Side-chain changes in a minibinder against a Bacillus OB domain-containing protein

The starting design was a 67-residue minibinder modelled against an OB domain-containing protein from Bacillus, with one strand and one helix lying on the target.

Target sequence: MELDEIKQYVTHLSEELRLNAVHEQHVIIGGKIVNIIPPFIKENSIFIVSIDDGIGTMNVLVSDDFMSQFKEEVVLGEYVFFEGFANVVSRSIKNEVKKDVSVFAYSLKDITKDEKVL

Starting binder sequence: QRTKTKRIPPKGLDILAVFTVDDDTITARFTYEEDGEEKTVVFEMPRSKNDRRSALVLINKFYLFLN

The two are predicted to dock like this:
């Protein structure tokens, strides 16, 4: 799936969101799954799914329940479209501040419907 | 205006997390050991109605930062 096709189904491309995100803004983002990181600790039920949309990557945080619900769709190398909220986080080390943008997703967008001519 | 302190030990590491919540911001300060040195990194974001979810986001950002 090419970038021009991905654009049709999203509110933001990866780099647009990274630059312009407002915390807790509703977003639809999509791309190829290039990494899936399981929870780091026992009490943390968060998976991190990384997508690549052809311009860049974006980390998507999803719950254990989300992963159970969408286990057939959320697979390395597959194209998926997440619906969720932007997370805008500042990281500080020795007074150096960097912005880190991710998405917390609660659903997948179904793009298998017939396309309309725009 | 509320401060919560929590020790979050991963397997084999001793990590101290201090969460501070005020009117506008949730902040997490992680203290950890790297190469025999104690180090600190701070993550923060605007406060939301779901402090538990926000805390989980900050914890996951910290673990990504470590790896």
């Amino acid at each position: 799936m090419e970038l021009d096709e991905i654009k049709q189904y999203v509110t933001h491309l990866s780099e647009e969101l990274r630059l312009n995100a407002v915390h807790e803004q509703h977003v639809i983002i999509g791309g190829k799954i290039v990494n899936i990181i399981p929870p780091f600790i026992k009490e943390n039920s968060i998976f991190i799914v990384s997508i690549d949309d052809g311009i860049g990557t974006m980390n998507v945080l999803v719950s254990d329940d989300f992963m159970s619900q969408f286990k057939e769709e959320v697979v390395l190398g597959e194209y998926v479209f997440f619906e969720g909220f932007a997370n805008v986080v500042s990281r500080s080390i020795k007074n150096e501040v960097k912005k880190d943008v991710s998405v917390f997703a609660y659903s997948l967008k179904d793009i298998t419907k017939d396309e309309k001519v725009l | 205006q509320r401060t919560k302190t929590k020790r979050i030990p991963p397997k084999g590491l001793d990590i101290l997390a201090v969460f501070t919540v005020d009117d506008d911001t949730i902040t997490a300060r992680f203290t950890y050991e790297e190469d025999g040195e104690e180090k600190t990194v701070v993550f923060e974001m605007p406060r939301s109605k779901n402090d538990r979810r926000s805390a989980l986001v900050l914890i996951n950002k910290f673990y990504l930062f470590l790896n």

All structures and outcomes came from structure prediction rather than measurement, and real binding may differ.

The binder's fourth strand paired with a target strand, its V42 and E44 forming backbone hydrogen bonds with target S92 and S90. Binder V41, F43, M45 and P46 covered target I93, R91, V89 and H23, and binder S48, in the next loop, hydrogen-bonded to target E24. The helix lay across a largely hydrophobic surface that included target F40, I46, I48, L61 and F104. Each design below altered several binder residues of the working design, meaning the best one so far, which was initially the starting design.

Design 1. Relative to the starting design, F43A, S48A, L58M and N60A made a poorer predicted binder and were not kept. Strand residue 43 no longer covered target V89 and R91, and helix residue 58 left target V89. The alanines at binder 48 and 60 could not hydrogen-bond to target E24 and N44. Lost packing and lost polar contacts may both have contributed.

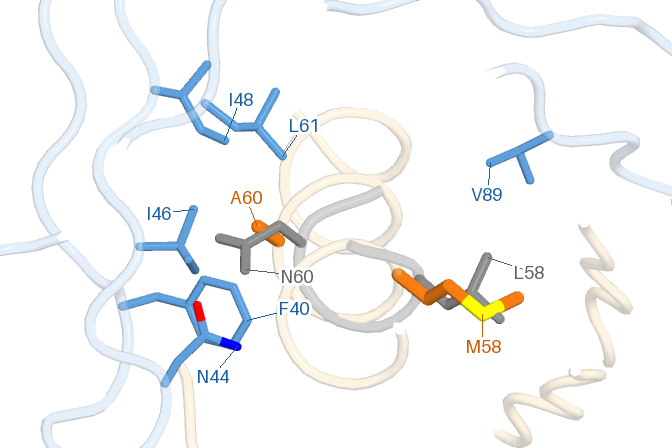
N60A and L58M near target N44, I46, I48 and V89, with old side chains gray, new ones orange and target residues blue. Here and below, any dashes link polar atoms that lie close in one sampled model; the text counts only contacts that most of the models share.

Design 2. After V42I, K61E and Y63R, the binder was predicted to hold the target far more tightly, and this became the working design. Binder I42 kept the strand pairing. On the helix, R63 retained the tyrosine's contact with target F40, reached target I48 and hydrogen-bonded to the backbone of target P38 and I46, which may have helped. Binder E61 kept a hydrogen bond to target S102 but replaced a salt bridge to target D100 with a close like charge, so charge pairing did not explain the gain.

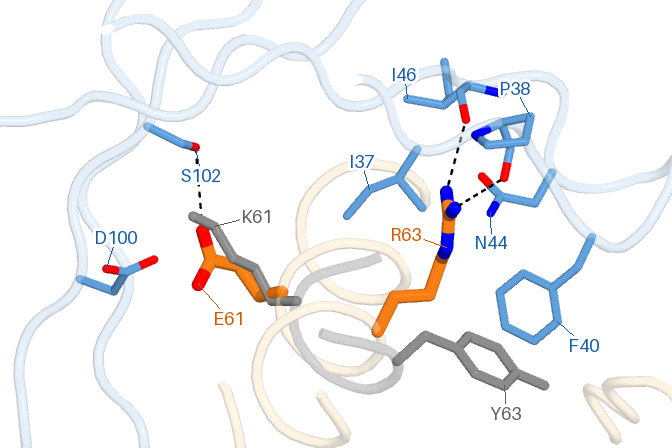
Y63R and K61E with target P38, F40, I46, D100 and S102.

Design 3. The predicted grip of the T40M, F43Q and N60Y variant was about the same as before, so the working design stood. Binder Q43 still lay against target V89 and R91 and added a hydrogen bond to the latter. Binder Y60 gave up the bond to target N44 but reached target F40 and I41, while binder R63 lost its backbone bonds. Gains and losses may have cancelled. Binder residue 40 had little contact either way.

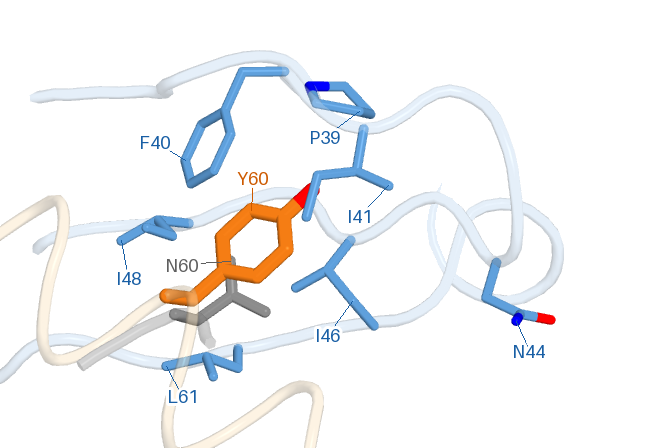
N60Y among target F40, I41, N44, I46 and I48.

Design 4. L56K, N60Y and R63A made a poorer predicted binder than the working design and were dropped. Binder K56 stayed against target I46, and Y60 this time hydrogen-bonded to target N59 in place of N44. Binder A63 still met target F40 but lost the arginine's hydrogen bonds and its reach to target I48. Because N60Y had been tolerated in design 3, the shortened side chain at 63 or the new charge at 56 seemed likelier causes.

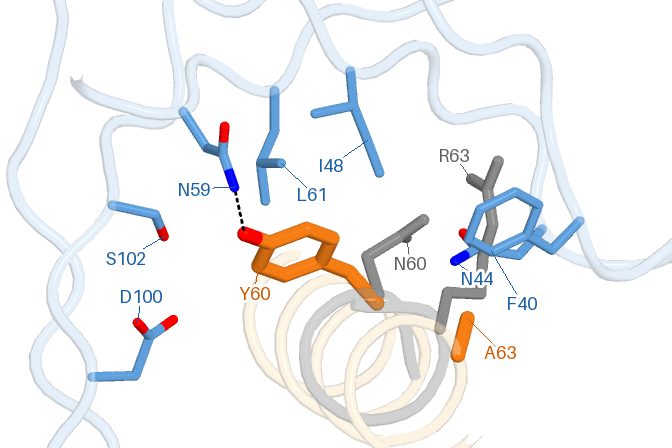
N60Y and R63A with target F40, N44, I48, N59 and L61.

Design 5. After P10F, V41Q and M45R, the binder was expected to hold far more loosely, and the changes were discarded. The model could not place it reliably, so no new contacts could be read. Binder P10 had rested on target F40, V41 on target R91 and I93, and M45 on target H23 and V89. Putting polar or charged groups at the latter two packing positions may have disrupted the strand's fit.

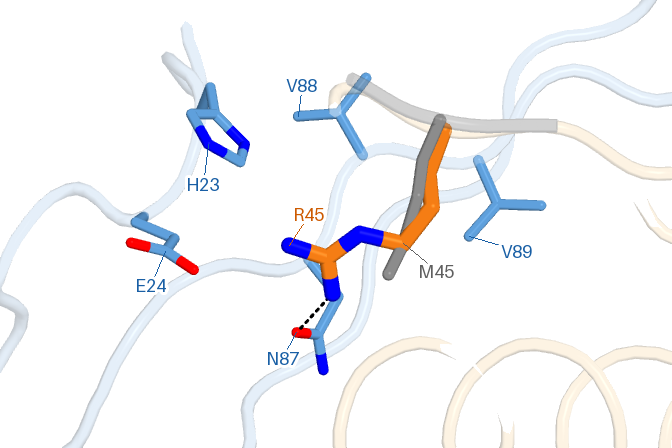
M45R with target H23, E24, N87 and V89.

Design 6. The P9M, S48N and L58M variant's computed grip was no tighter or looser, and it was not adopted. In the loop, binder N48 preserved the hydrogen bond to target E24, as an amide can in place of a hydroxyl. Binder residue 9 stayed clear of the target, and M58 only grazed target V89. The leucine's contact there was apparently dispensable in this combination.

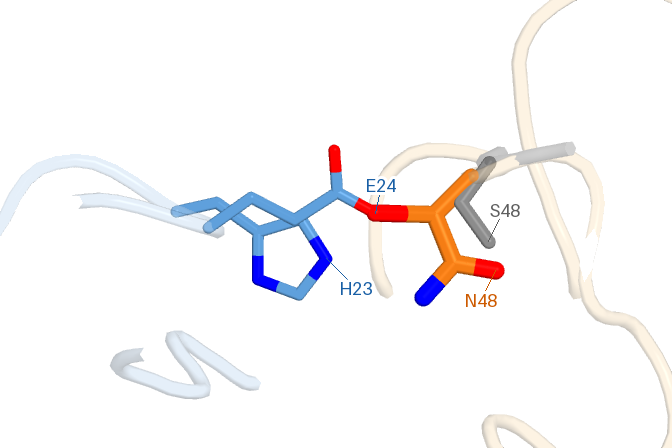
S48N beside target H23 and E24.

Design 7. M45N, R53W, L56A and E61T made a much poorer predicted binder, leaving the working design in place. Binder N45 hydrogen-bonded to target H23 but no longer covered target V89. On the helix, A56 fell short of target I46, T61 lost the bond to target S102, and W53 met target F104 as the arginine had. The new polar contact probably could not repay the lost hydrophobic packing.

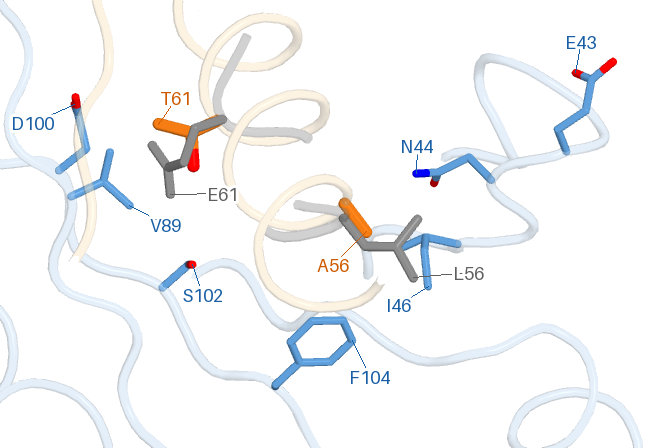
E61T and L56A with target N44, I46, D100 and S102.

Design 8. After I8V, E44T, S48A and L56V, the modelled hold was far looser, and none was retained. Binder T44 still paired with the backbone of target S90, and V56 still met target I46. Binder A48 lost the hydrogen bond to target E24, and V8 lost a marginal contact with target I41. These small differences did not account for so large a drop.

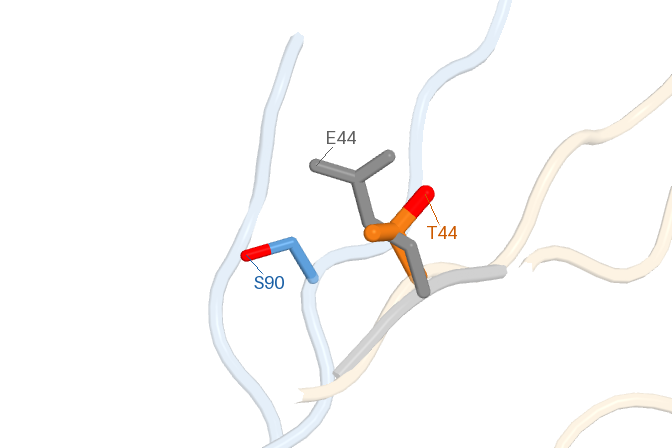
E44T beside target S90.

Design 9. The P9F, E44D and V57A variant had a looser predicted grip and was set aside. Binder D44 maintained the strand pairing with target S90, and F9 merely brushed target I41. The clearest loss was on the helix, where the valine had packed against target N87 and A57 hardly reached it, possibly leaving a gap.

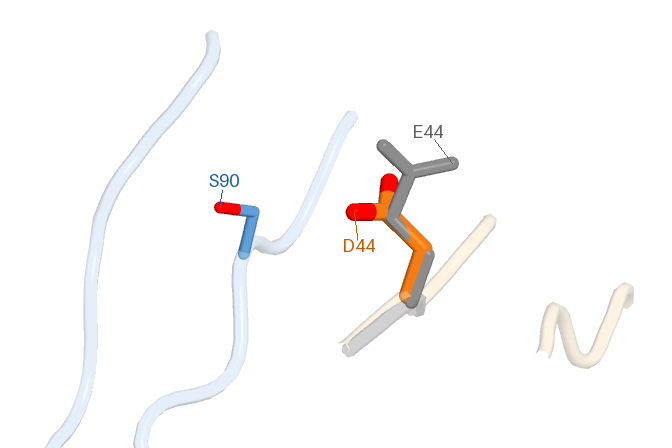
E44D beside target S90.

Design 10. E44I, N60S and R63L made an equivalent predicted binder, so the working design was unchanged. The pairing with target S90 survived, as expected of a backbone interaction. Binder S60 kept the hydrogen bond to target N44 with less packing, and L63 lay on target F40 without the arginine's backbone bonds. Those bonds thus seemed inessential, although a new salt bridge between binder R53 and target E24 may have compensated.

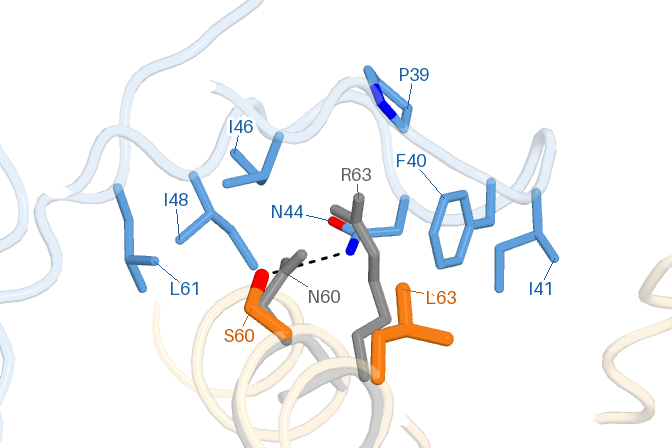
R63L and N60S with target F40, N44, I46, I48 and L61.

Design 11. After P10V, L56M and F65M, the binder was predicted to hold about as tightly as the working design, which was kept. Binder V10 still met target F40, and M56 target I46. Near the end of the helix, M65 retained target R91 but lost target I93. Each replacement was nonpolar and broadly similar in size to the original, which probably preserved the fit.

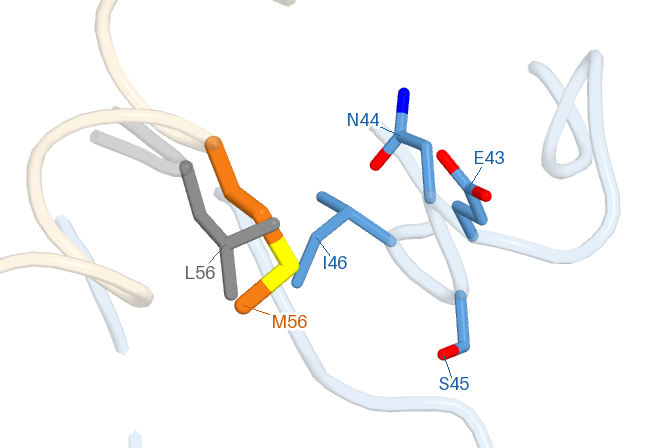
L56M with target E43, N44, S45 and I46.

Design 12. The F43L, R63Y and L64I variant's predicted grip was tighter, and it became the working design. Binder L43 covered target V89 and R91 as the phenylalanine had, and I64 kept the leucine's contacts with target I48 and N59. The restored Y63 traded backbone hydrogen bonds for packing on target I37 as well as F40, and binder I59 also reached target F40. Better hydrophobic fit was a plausible cause. The return to tyrosine also suggested that design 2 had owed much to V42I or K61E.

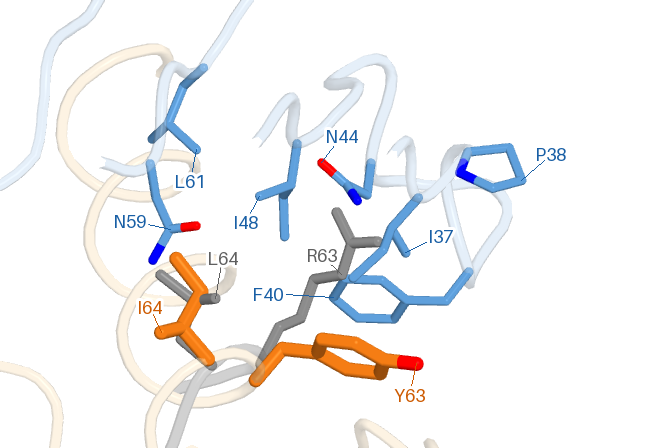
R63Y and L64I with target I37, F40, I48 and N59.

Design 13. L56I, N60A and E61L made a poorer predicted binder than the new working design and were not carried forward. Binder I56 kept the leucine's contacts, but A60 lost the hydrogen bond to target N44 and packing on target F40, I46 and I48. The leucine at binder 61 escaped the like charge of target D100 and met target V89, but could not bond to target S102. Removing both polar side chains may have outweighed that relief.

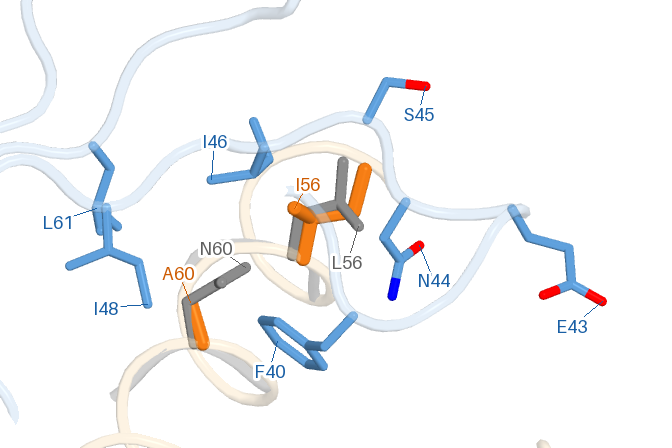
N60A and L56I with target F40, N44, I46 and I48.

Design 14. After V41I, E61D and Y63I, the expected hold was about as tight as before, and the working design remained. Binder I41 covered target R91 and I93 as the valine had. Binder D61, still near target D100, exchanged the bond to target S102 for a salt bridge with target R91. Binder I63 kept target F40 and met target I48 in place of I37. Each lost contact at these positions had a substitute, which may explain the even result.

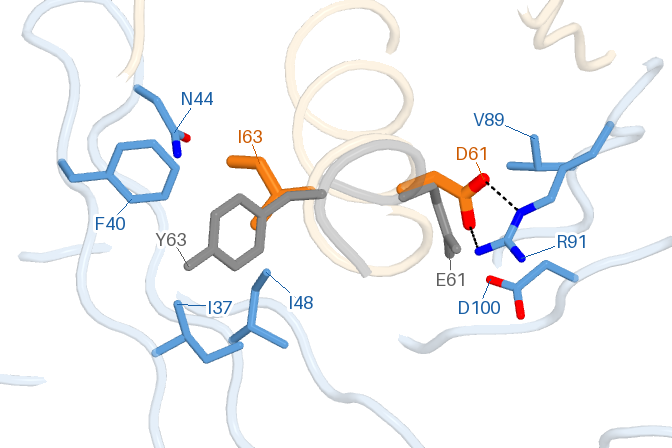
E61D and Y63I with target I37, F40, I48, R91 and D100.

Design 15. The K4G, P10I, D22E and S48I variant had a tighter computed grip and became the working design. Binder S48 had by then only grazed target E24, whereas the larger isoleucine packed against both target H23 and E24. Nearby, the backbone of binder P46 gained a hydrogen bond to target H23. Binder I10 kept the contact with target F40, and residues 4 and 22 stayed off the interface. The loop change was the likeliest contributor, though it was not tested alone.

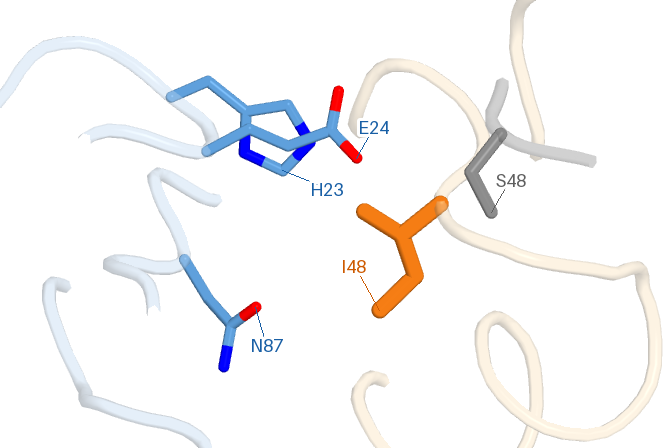
S48I with target H23, E24 and N87.

Design 16. L43I, E44K, L58M and F65A made a much poorer predicted binder and were discarded. Binder K44 kept the strand pairing, but I43 lost target R91, M58 left target V89, and A65 could not reach target I93. The isoleucine at binder 48 also lost target H23. Thinner packing along the target strand probably outweighed a new salt bridge from binder R53 to target E24.

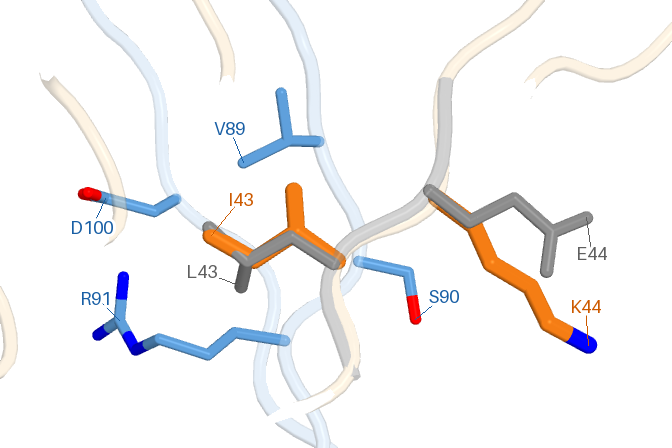
L43I and E44K with target V89, S90 and R91.

Design 17. After T40W, I64L and F65Q, the binder was predicted to hold far more loosely, so the working design stood. Binder W40 made only glancing contact, and L64 met the same target residues as the isoleucine. Binder Q65 hydrogen-bonded to target R91 but lost target I93. The tolerated methionine of design 11 had also lost that contact, so any cost at position 65 more likely reflected reduced hydrophobic character.

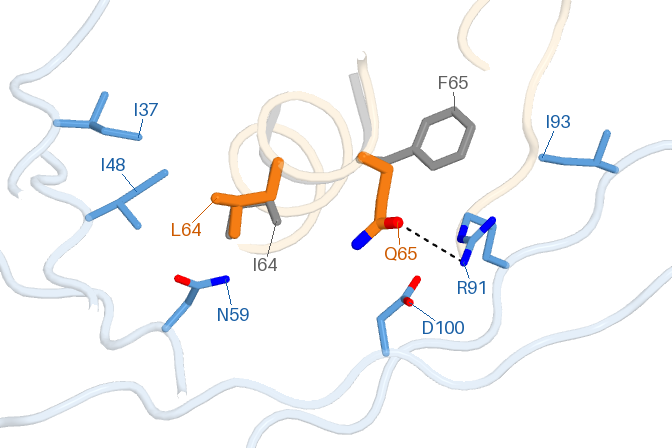
I64L and F65Q with target I48, N59, R91 and I93.

Design 18. The K6R, N60Q and E61D variant's predicted grip was looser, and it was not kept. On the first strand, binder R6 lost the lysine's salt bridge to target E43. Binder Q60 preserved the bond to target N44. Binder D61 lost the bond to target S102 and remained near target D100, this time without the salt bridge to target R91 seen in design 14. Either uncompensated loss could have mattered.

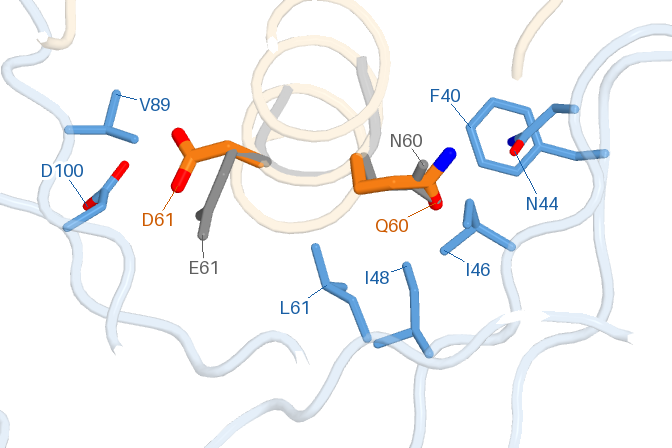
N60Q and E61D with target F40, N44, V89 and D100.

Design 19. T40V, M45I and I64F made a much poorer predicted binder and were dropped. Binder V40 remained peripheral, and I45 still met target H23 and V89. Binder F64 kept target N59 but lost target I48. The ring, or the branched isoleucine replacing a flexible methionine, may have fitted poorly, but the contacts alone did not explain the size of the loss.

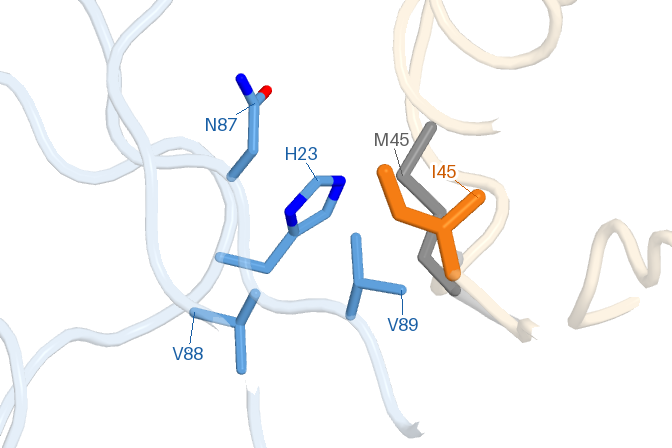
M45I with target H23, N87, V88 and V89.

Design 15 was the best overall, with a confidently modelled interface and far stronger predicted binding than the start. It carried K4G, P10I, D22E, V42I, F43L, S48I, K61E and L64I, with position 63 back at tyrosine.

Final binder sequence: QRTGTKRIPIKGLDILAVFTVEDDTITARFTYEEDGEEKTVILEMPRIKNDRRSALVLINEFYIFLN

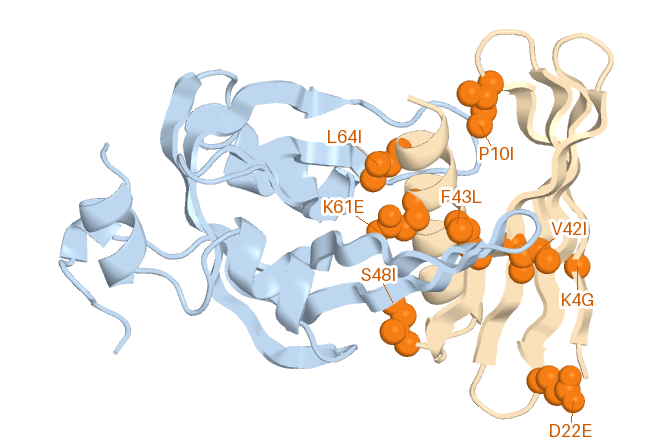
The final complex, with the target pale blue, the binder pale orange and side chains that differ from the start shown as orange spheres.

Because changes always came in groups, the preferences at single positions remain inferences. The predictions favored a binder strand paired through residues 42 and 44 with target S92 and S90, with nonpolar side chains over target H23, V89, R91 and I93. The preferred set was valine or isoleucine at binder 41, leucine at 43, methionine at 45, and phenylalanine or methionine at 65. Every design that replaced M45 fared much worse. Isoleucine suited binder 48, against target H23 and E24, and lysine at binder 6 paired with target E43.

On the helix, the predictions favored leucine or methionine at binder 56 against target I46, valine at 57 against target N87, and isoleucine at 64 against target I48. Binder 63 accepted varied medium or large side chains over target F40, with tyrosine in the best design. Asparagine or serine at binder 60 could bond to target N44, and glutamate at 61 bonded to target S102 despite the nearby target D100. The predictions argued against trimming interface side chains to alanine, placing an aromatic ring at 64, or exchanging hydrophobic packing at 45 or 65 for a hydrogen bond.